# Antibody Fv design against an archaeal core-binding (CB) domain-containing protein

Target, a core-binding (CB) domain-containing protein from Archaea: MAEEERKPFVEKCEAILDEFYDYLVDEKSLSERTANSHYQVIHIFNEFLARQTDVGDYSEVTKGIANTYFKQWYRRKVWGGPNIDRISITLKKFFLFLKEKKGIHNKKVLEE

Starting Fv, numbered sequentially along each chain: VH: EVQLLESGGDLIQPGGSLRLSCAASGVRLKHYFMSWVRQAPGKGLEWVSIIDYDGEAYYADSVKGRFTISRDNSKNTLYLQMHSLRAEDTAVYYCARNGYAFNLDVWGKGTTVTVSS VL: DIVMTQSPSFLSASVGDRVTITCRASQGIKFHLAWYQQKPGKAPKLLIQAADDLESGVPSRFSGSGSGTEFTLTISSLQPEDFATYYCQQLGTYPYTFGQGTKVEIK

Predicted starting complex, target first:
């Protein structure tokens, strides 16, 4: 996809991310500090999807994208973000949120 | 759409004080490092200050002790409190959002501070 | 403080030219460098982050390269809208200093 065609996906992702933060604080009772750490990981994940992949919906995310390619890119490009060891925890919480609250299903990413 | 709008720039005498505001829309400031950058007339960009998620702040040596960056998350607004203003502080002041690599990915339109006798 | 030195400070070029701007850091900053474009009377605009990652919506004629202390911004075929001032910024260590700028003007 050309970069102009990806803008609607990016904007949708940003709105969903604010909903995820509110869900973590309001429904899951996480502290704002902890919820913000999850927010940062997903913000960076959304940037990765937009820059490094052709993904147009979260249901298209593969295990290779979410675990292998994202972590490789993160080590190289992210400065000052959350510890990389915590990424898998956040991605699991996020994809469960997508399933439960947004009706977006991706069994592949949730599998252990 | 993320937008940043600065205000509070004015003409002021040396030694005076001024507070700049930066109102954000389309984004919740509490999640981002935020910066102030200034540009004197006809000159280049100069980094002024940055504030992290937790309110810890860092400053350029030229403003340290005179300027204070802060924010009010309930108003979604960034501030720059300036004291002991000097002619050298005359500039357009931009607020900007830091991305995950600290690059400034969203900029306001700027507000002009003129310090003159 | 890390001093960022841009070369050239001023550049005269024609539409269609390949333009190269360099930025040199006084200490190693790995890939922690951004490039900005600024047109008169406007706020700067991010072009490139992390030395070589093109910002979304920026034309593909812009590219960045380099690491350590030497960095390059290239415009492969200069367009009328590219006449502007370009700044690099190091993001490795506080204070996050800018280069002095490179003004690109029509020949």
């Amino acid at each position: 996809m050309a970069e102009e065609e990806r803008k609607p996906f990016v904007e949708k992702c940003e709105a969903i991310l604010d909903e995820f933060y509110d869900y973590l604080v309001d429904e899951k009772s996480l502290s704002e500090r902890t919820a913000n750490s999850h927010y940062q990981v997903i913000h960076i994940f959304n940037e990765f999807l937009a820059r490094q992949t052709d993904v147009g919906d979260y249901s298209e995310v593969t295990k290779g994208i979410a675990n292998t390619y994202f972590k490789q890119w993160y080590r190289r490009k992210v400065w000052g973000g959350p510890n990389i060891d915590r990424i898998s925890i956040t991605l699991k919480k996020f994809f469960l949120f997508l399933k439960e609250k947004k009706g977006i299903h991706n069994k592949k990413v949730l599998e252990e | 759409e993320v937008q940043l709008l600065e205000s509070g720039g004015d003409l002021i005498q040396p030694g005076g004080s001024l507070r700049l505001s930066c109102a954000a829309s389309g984004v919740r400031l509490k999640h981002y490092f935020m910066s102030w950058v200034r540009q004197a007339p006809g000159k280049g960009l100069e980094w002024v200050s940055i504030i992290d998620y937790d309110g810890e702040a860092y400053y350029a040596d030229s403003v340290k002790g005179r300027f204070t960056i802060s924010r009010d998350n309930s108003k979604n607004t960034l501030y720059l409190q300036m004291h002991s203003l000097r002619a050298e502080d005359t500039a357009v002041y931009y607020c900007a959002r830091n991305g995950y690599a600290f690059n400034l990915d969203v900029w306001g339109k700027g507000t002009t501070v003129t310090v003159s006798s | 403080d890390i001093v960022m030195t841009q070369s050239p400070s001023f550049l005269s070029a024609s539409v269609g030219d390949r333009v190269t701007i360099t930025c040199r850091a006084s200490q190693g900053i790995k890939f922690h460098l951004a490039w900005y474009q600024q047109k008169p009377g406007k706020a700067p605009k991010l072009l490139i982050q992390a030395a070589d990652d093109l910002e979304s919506g920026v034309p593909s004629r812009f590219s960045g390269s380099g690491s350590g202390t030497e960095f390059t911004l290239t415009i492969s075929s200069l367009q009328p809208e590219d006449f502007a001032t370009y700044y690099c910024q190091q993001l490795g260590t506080y204070p996050y200093t800018f280069g002095q700028g490179t003004k690109v003007e029509i020949k």

All structures and changes in binding described here are computed predictions, and none has been measured.

## CDR-H1 and the light chain near target W79 and R51

The first variant carries heavy-chain Y32N in CDR-H1. In the starting design, which serves as the initial template, this tyrosine hydrogen-bonds to target Y39 and rests against target H43. The variant scores far below the template and is set aside. The asparagine makes no consistent contact with the target, although light-chain S56 gains a hydrogen bond to target E3. Asparagine can form hydrogen bonds too, but it is probably too short to reach the tyrosine's partner, and it has no ring to lay against the histidine.

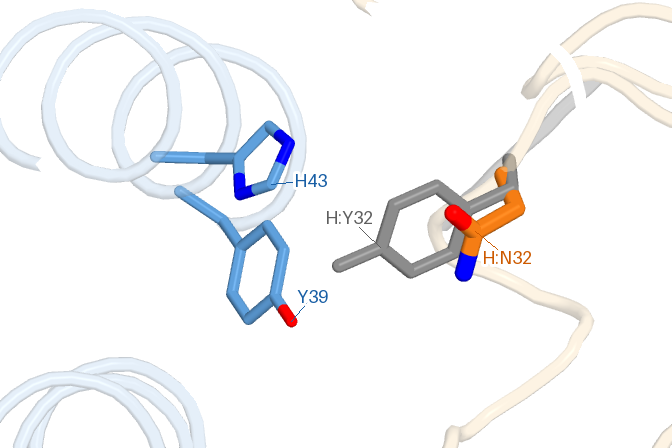
Heavy-chain Y32N beside target Y39 and H43, with the old side chain in gray, the new one in orange and target residues in blue. Only one of the repeated predictions is pictured each time, with dashes for its possible hydrogen bonds; the text goes by what most predictions agree on, which may be fewer bonds.

Light-chain G92M adds a side chain in CDR-L3, where the glycine only grazes target W79. The modelled interaction is essentially unchanged, and the template keeps glycine. Methionine makes the same marginal contact, which suggests that its hydrophobic bulk finds little target surface to cover.

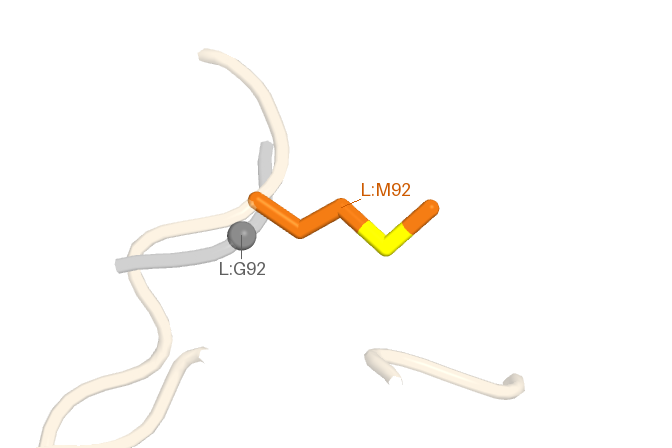
Light-chain G92M, with no target residue near enough to be drawn.

Back in CDR-H1, heavy-chain R28F replaces an arginine that lies against target D18 and forms a salt bridge with target D22. This variant scores below the template. The phenylalanine loses the salt bridge and only brushes D18. Elsewhere, heavy-chain Y53 and D54 gain packing against target N36 and R33, respectively. The likely cost is the loss of a positive charge facing two acidic residues that sit one helical turn apart.

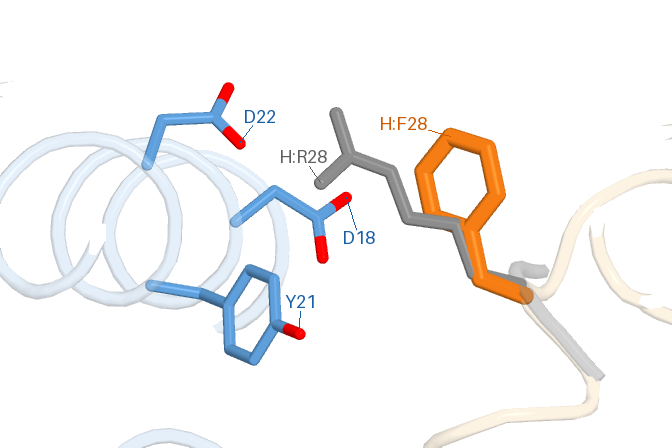
Heavy-chain R28F with target D18, Y21 and D22.

Light-chain Q49W changes a framework glutamine, just before CDR-L2, that is in faint contact with target R51. The modelled interaction gets weaker, so glutamine stays. The tryptophan settles against target K77, and that new contact does not explain the decline. One possibility is that such a large ring is hard to accommodate in this polar region.

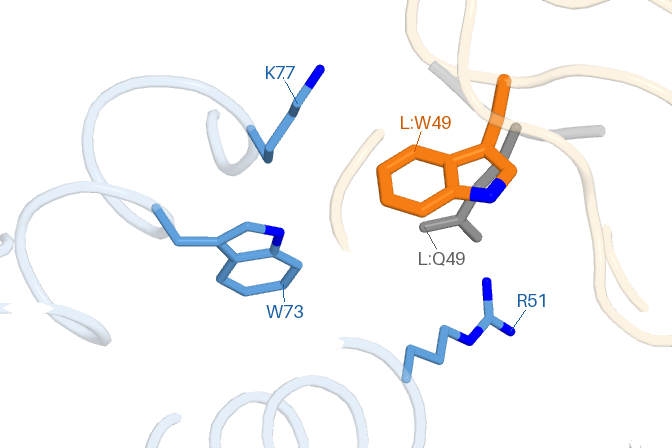
Light-chain Q49W with target R51, W73 and K77.

Heavy-chain R28E reverses the charge of the arginine that touches target D18 and pairs with target D22. The result is far below the template, which keeps its arginine. The prediction gives no reliable placement for this variant, so its contacts cannot be described. Electrostatics plausibly accounts for both mutations at this position: phenylalanine removes an attraction to the acidic patch, while glutamate would turn it into repulsion.

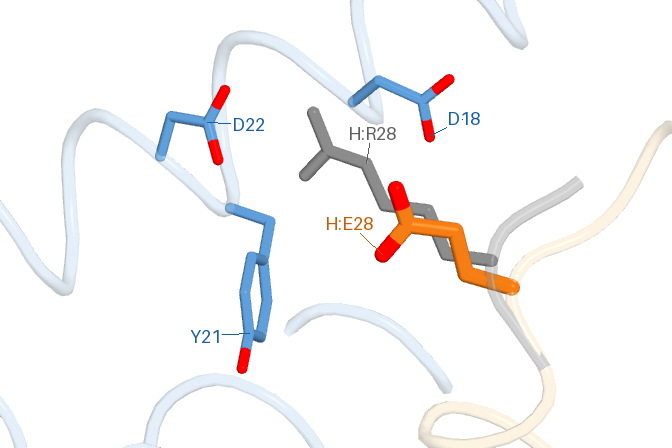
Heavy-chain R28E with target D18, Y21 and D22.

## Target Q40 and the stretch from R76 to G80

In CDR-H2, heavy-chain Y53R exchanges a tyrosine packed against target Q40 for a long, positively charged side chain. The modelled interaction weakens, and the mutation is dropped. Arginine hydrogen-bonds to Q40 in place of the packing. A bond made by a flexible side chain, in competition with water, may be worth less than the broad contact of a rigid ring.

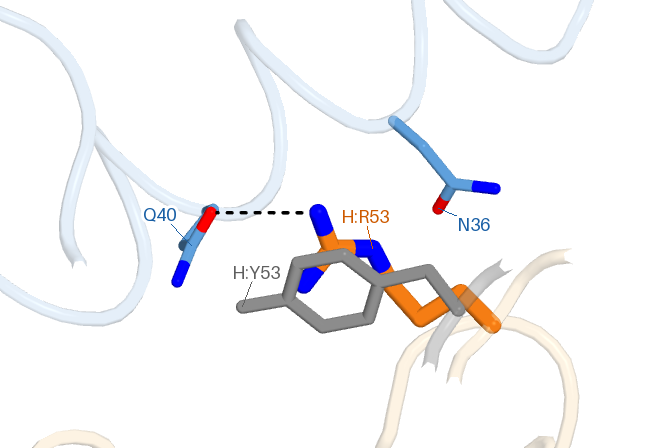
Heavy-chain Y53R with target N36 and Q40.

Heavy-chain F33H alters a CDR-H1 phenylalanine that has no consistent contact with the target. The variant scores above the template and takes its place. The histidine makes only a glancing contact with target G80, too little to explain the gain. A smaller, more polar ring may simply be a better neighbour for the backbone of that target loop.

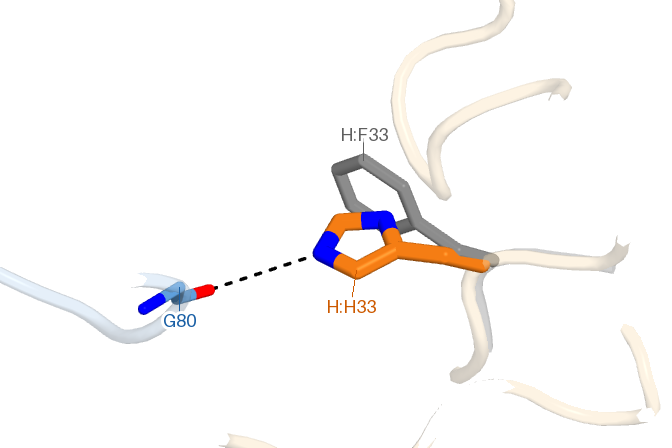
Heavy-chain F33H with target G80.

In CDR-L1, light-chain F31I replaces a phenylalanine that leans on target R76 and K77. The modelled interaction gets stronger, and the mutation joins heavy-chain F33H in the template. Isoleucine itself only skims target R76, K77 and W79, but light-chain D53 now packs against K77 and forms a salt bridge with it. The benefit may therefore be indirect, with the smaller side chain leaving the lysine room to reach an acidic partner.

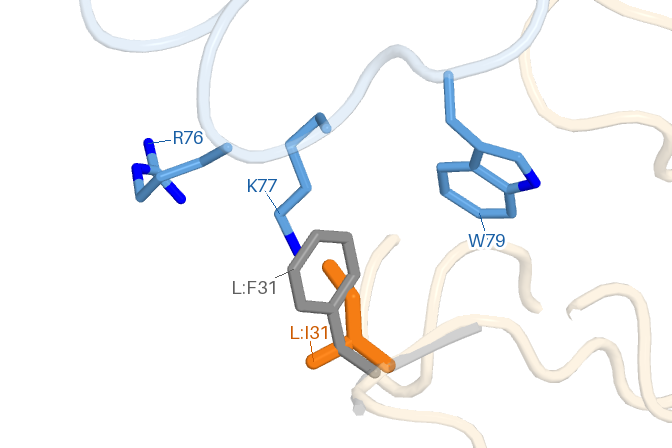
Light-chain F31I with target R76, K77 and W79.

## CDR-H3, CDR-L2 and CDR-H2

Heavy-chain Y100V shortens a CDR-H3 residue that nestles among target I44, E47, W73 and V78 and shares a backbone-to-backbone hydrogen bond with target G80. The variant scores below the template and is not kept. Of those contacts, valine retains only I44, and both heavy-chain A101 and light-chain A50 lose their packing on target W79. Hydrophobicity alone seems insufficient here. The tyrosine is probably needed for its reach across two target helices and the adjoining loop, which may also steady the neighbouring contacts.

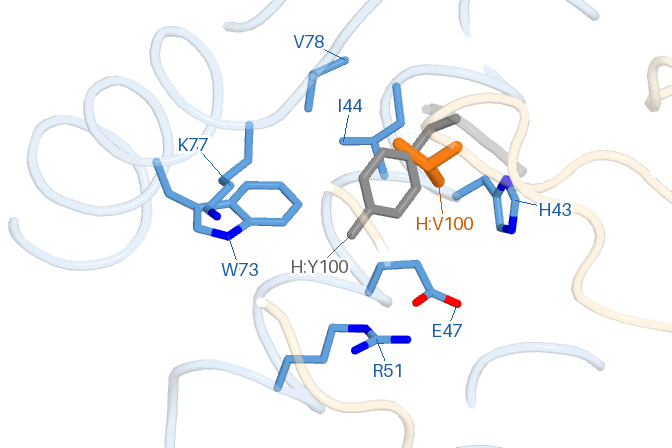
Heavy-chain Y100V with surrounding target residues, including I44, E47, W73 and V78.

Light-chain D52E lengthens a CDR-L2 aspartate that forms a salt bridge with target K77. It scores about level with the template, so aspartate remains. Glutamate makes the same salt bridge, and the flexible lysine presumably absorbs the difference in length.

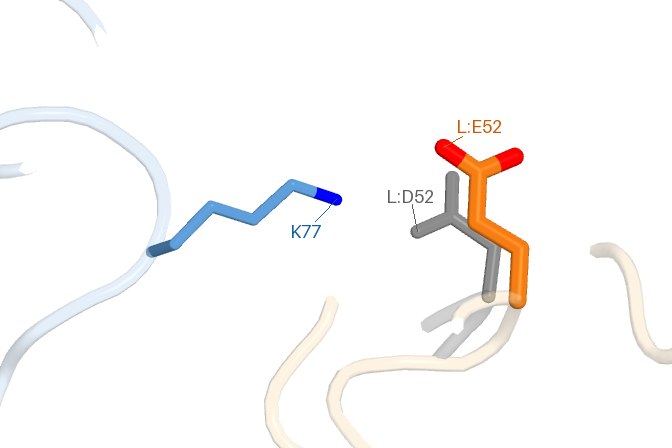
Light-chain D52E with target K77.

Heavy-chain Y53Q puts a neutral amide in place of the CDR-H2 ring that rests on target Q40. The modelled interaction is weaker than the template's. Glutamine makes only fleeting contact with target N36 and Q40. As with arginine, the packing is gone, which points to the missing ring as the likely cause, even when no charge is introduced.

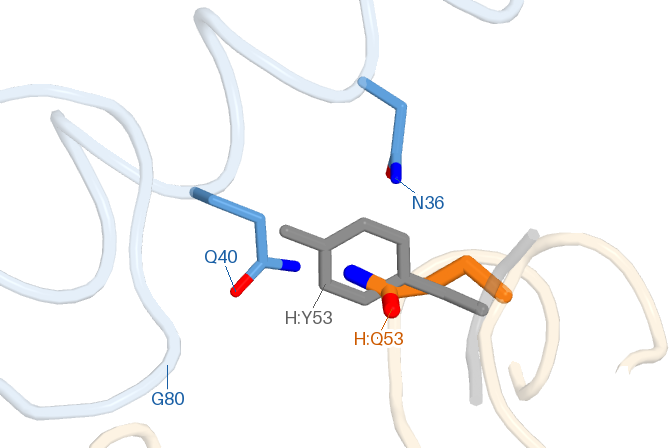
Heavy-chain Y53Q with target N36, Q40 and G80.

Heavy-chain Y53E substitutes an acid for the same tyrosine, still packed against target Q40 in the template. The variant scores below the template, and tyrosine is retained. Glutamate hydrogen-bonds to Q40, as arginine does. Positive, neutral and negative replacements all fall short, so this site appears to favor a flat aromatic surface over a polar link to the glutamine.

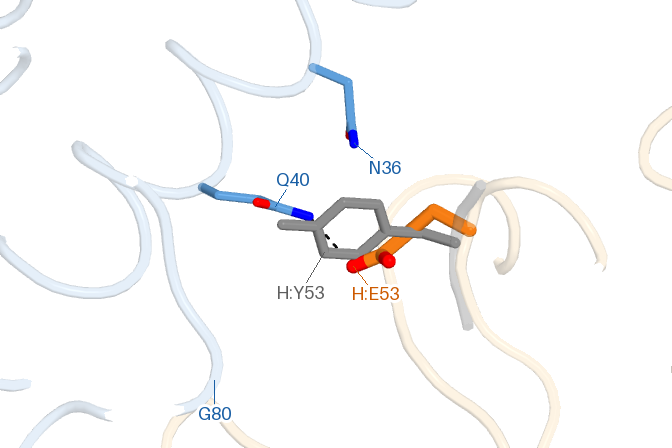
Heavy-chain Y53E with target N36, Q40 and G80.

In CDR-H3, heavy-chain F102I swaps a ring lying against target W79 and G80 for a branched aliphatic side chain. The modelled interaction gets weaker, leaving the template as it is. Isoleucine holds on to W79 but not G80. Heavy-chain Y100 also loses its packing on target V78, as do heavy-chain A101 and light-chain A50 on W79. New hydrogen bonds, a backbone-mediated one between heavy-chain K30 and target N36 and another between light-chain S56 and target E3, do not compensate. The phenylalanine probably helps seat the target loop against both antibody chains.

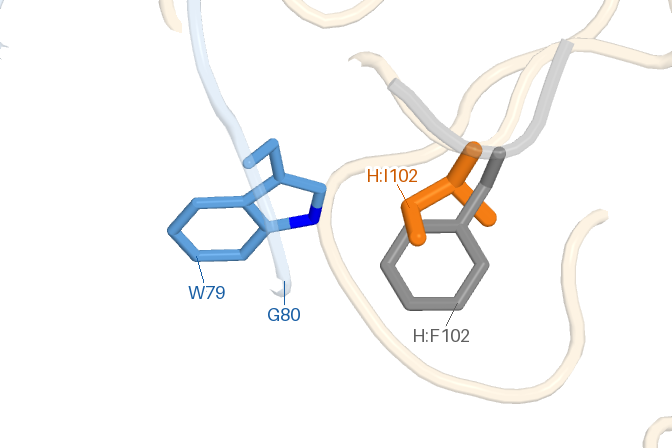
Heavy-chain F102I with target W79 and G80.

Light-chain D52R reverses the charge of the CDR-L2 aspartate paired with target K77. The variant scores about the same as the template and is not carried forward. The salt bridge gives way to two positive charges close together, while heavy-chain A101 gains a backbone hydrogen bond with target W79. These contacts do not fully explain the tolerance. The new bond may offset the loss, or light-chain D53 may be partner enough for the lysine. Together with D52E, the result suggests that this salt bridge contributes little in the current template.

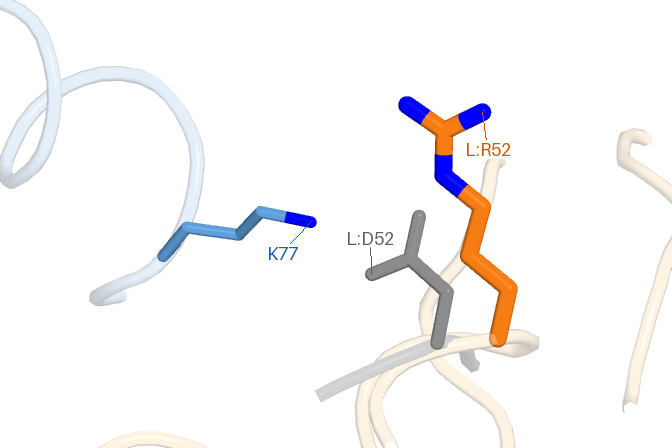
Light-chain D52R with target K77.

Heavy-chain A101N introduces an amide in CDR-H3, where the alanine sits against target W79. This variant scores above the template and is adopted. Asparagine keeps that packing and adds hydrogen bonds to the backbone of target K77, W79 and G80. Light-chain S56 also gains a hydrogen bond to target E3, while heavy-chain Y100 loses its packing on target W73. The gain most likely comes from the compact amide, which can both donate and accept hydrogen bonds and so suits the free backbone groups where a helix ends and a loop begins.

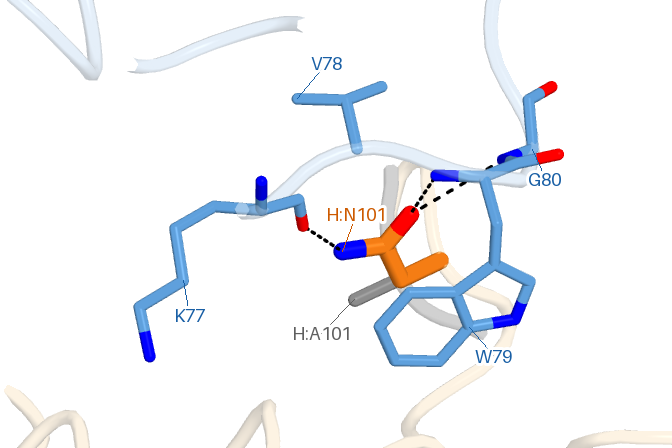
Heavy-chain A101N with target K77, V78, W79 and G80.

## The whole interface

The best design combines heavy-chain F33H and A101N with light-chain F31I. It scores far above the starting design, and its interface is predicted with confidence.

Final Fv: VH: EVQLLESGGDLIQPGGSLRLSCAASGVRLKHYHMSWVRQAPGKGLEWVSIIDYDGEAYYADSVKGRFTISRDNSKNTLYLQMHSLRAEDTAVYYCARNGYNFNLDVWGKGTTVTVSS VL: DIVMTQSPSFLSASVGDRVTITCRASQGIKIHLAWYQQKPGKAPKLLIQAADDLESGVPSRFSGSGSGTEFTLTISSLQPEDFATYYCQQLGTYPYTFGQGTKVEIK

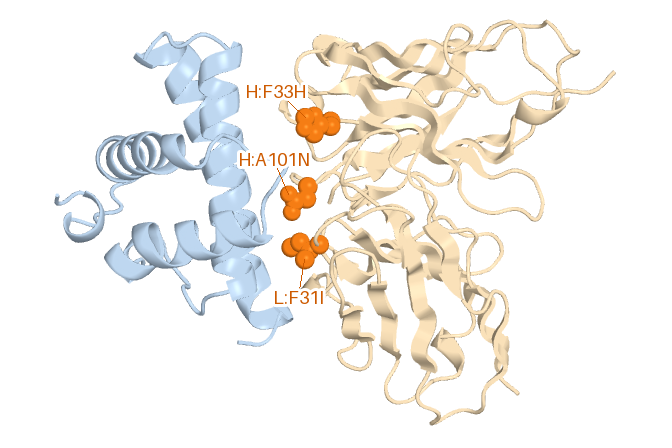
The final complex, with the target in pale blue, the binder in pale orange and the side chains that differ from the start as orange spheres.

The predictions favor a binder that grips the target segment from K77 to G80 with both chains. In CDR-H3, that means aromatic rings at heavy-chain positions 100 and 102, with an asparagine between them to engage the target backbone. Light-chain H32, A50 and L91 also contact target W79, and light-chain D53 and E55 pair with target K77 and R51, though none of these positions is tested by mutation. Beside this segment, histidine at heavy-chain 33 and isoleucine at light-chain 31 are each preferred to phenylalanine.

Along the target's helices, the predictions favor a positive charge at heavy-chain 28, facing target D18 and D22, a tyrosine at heavy-chain 32 to reach target Y39, and a ring at heavy-chain 53 to cover target Q40. Light-chain 52 and 92 tolerate the substitutions tried but gain nothing from them. The changes to avoid, as modelled, are removing or reversing the charge at heavy-chain 28, placing tryptophan at light-chain 49, and trading the rings at heavy-chain 32, 53, 100 or 102 for smaller or more flexible side chains, even when a new hydrogen bond comes in return.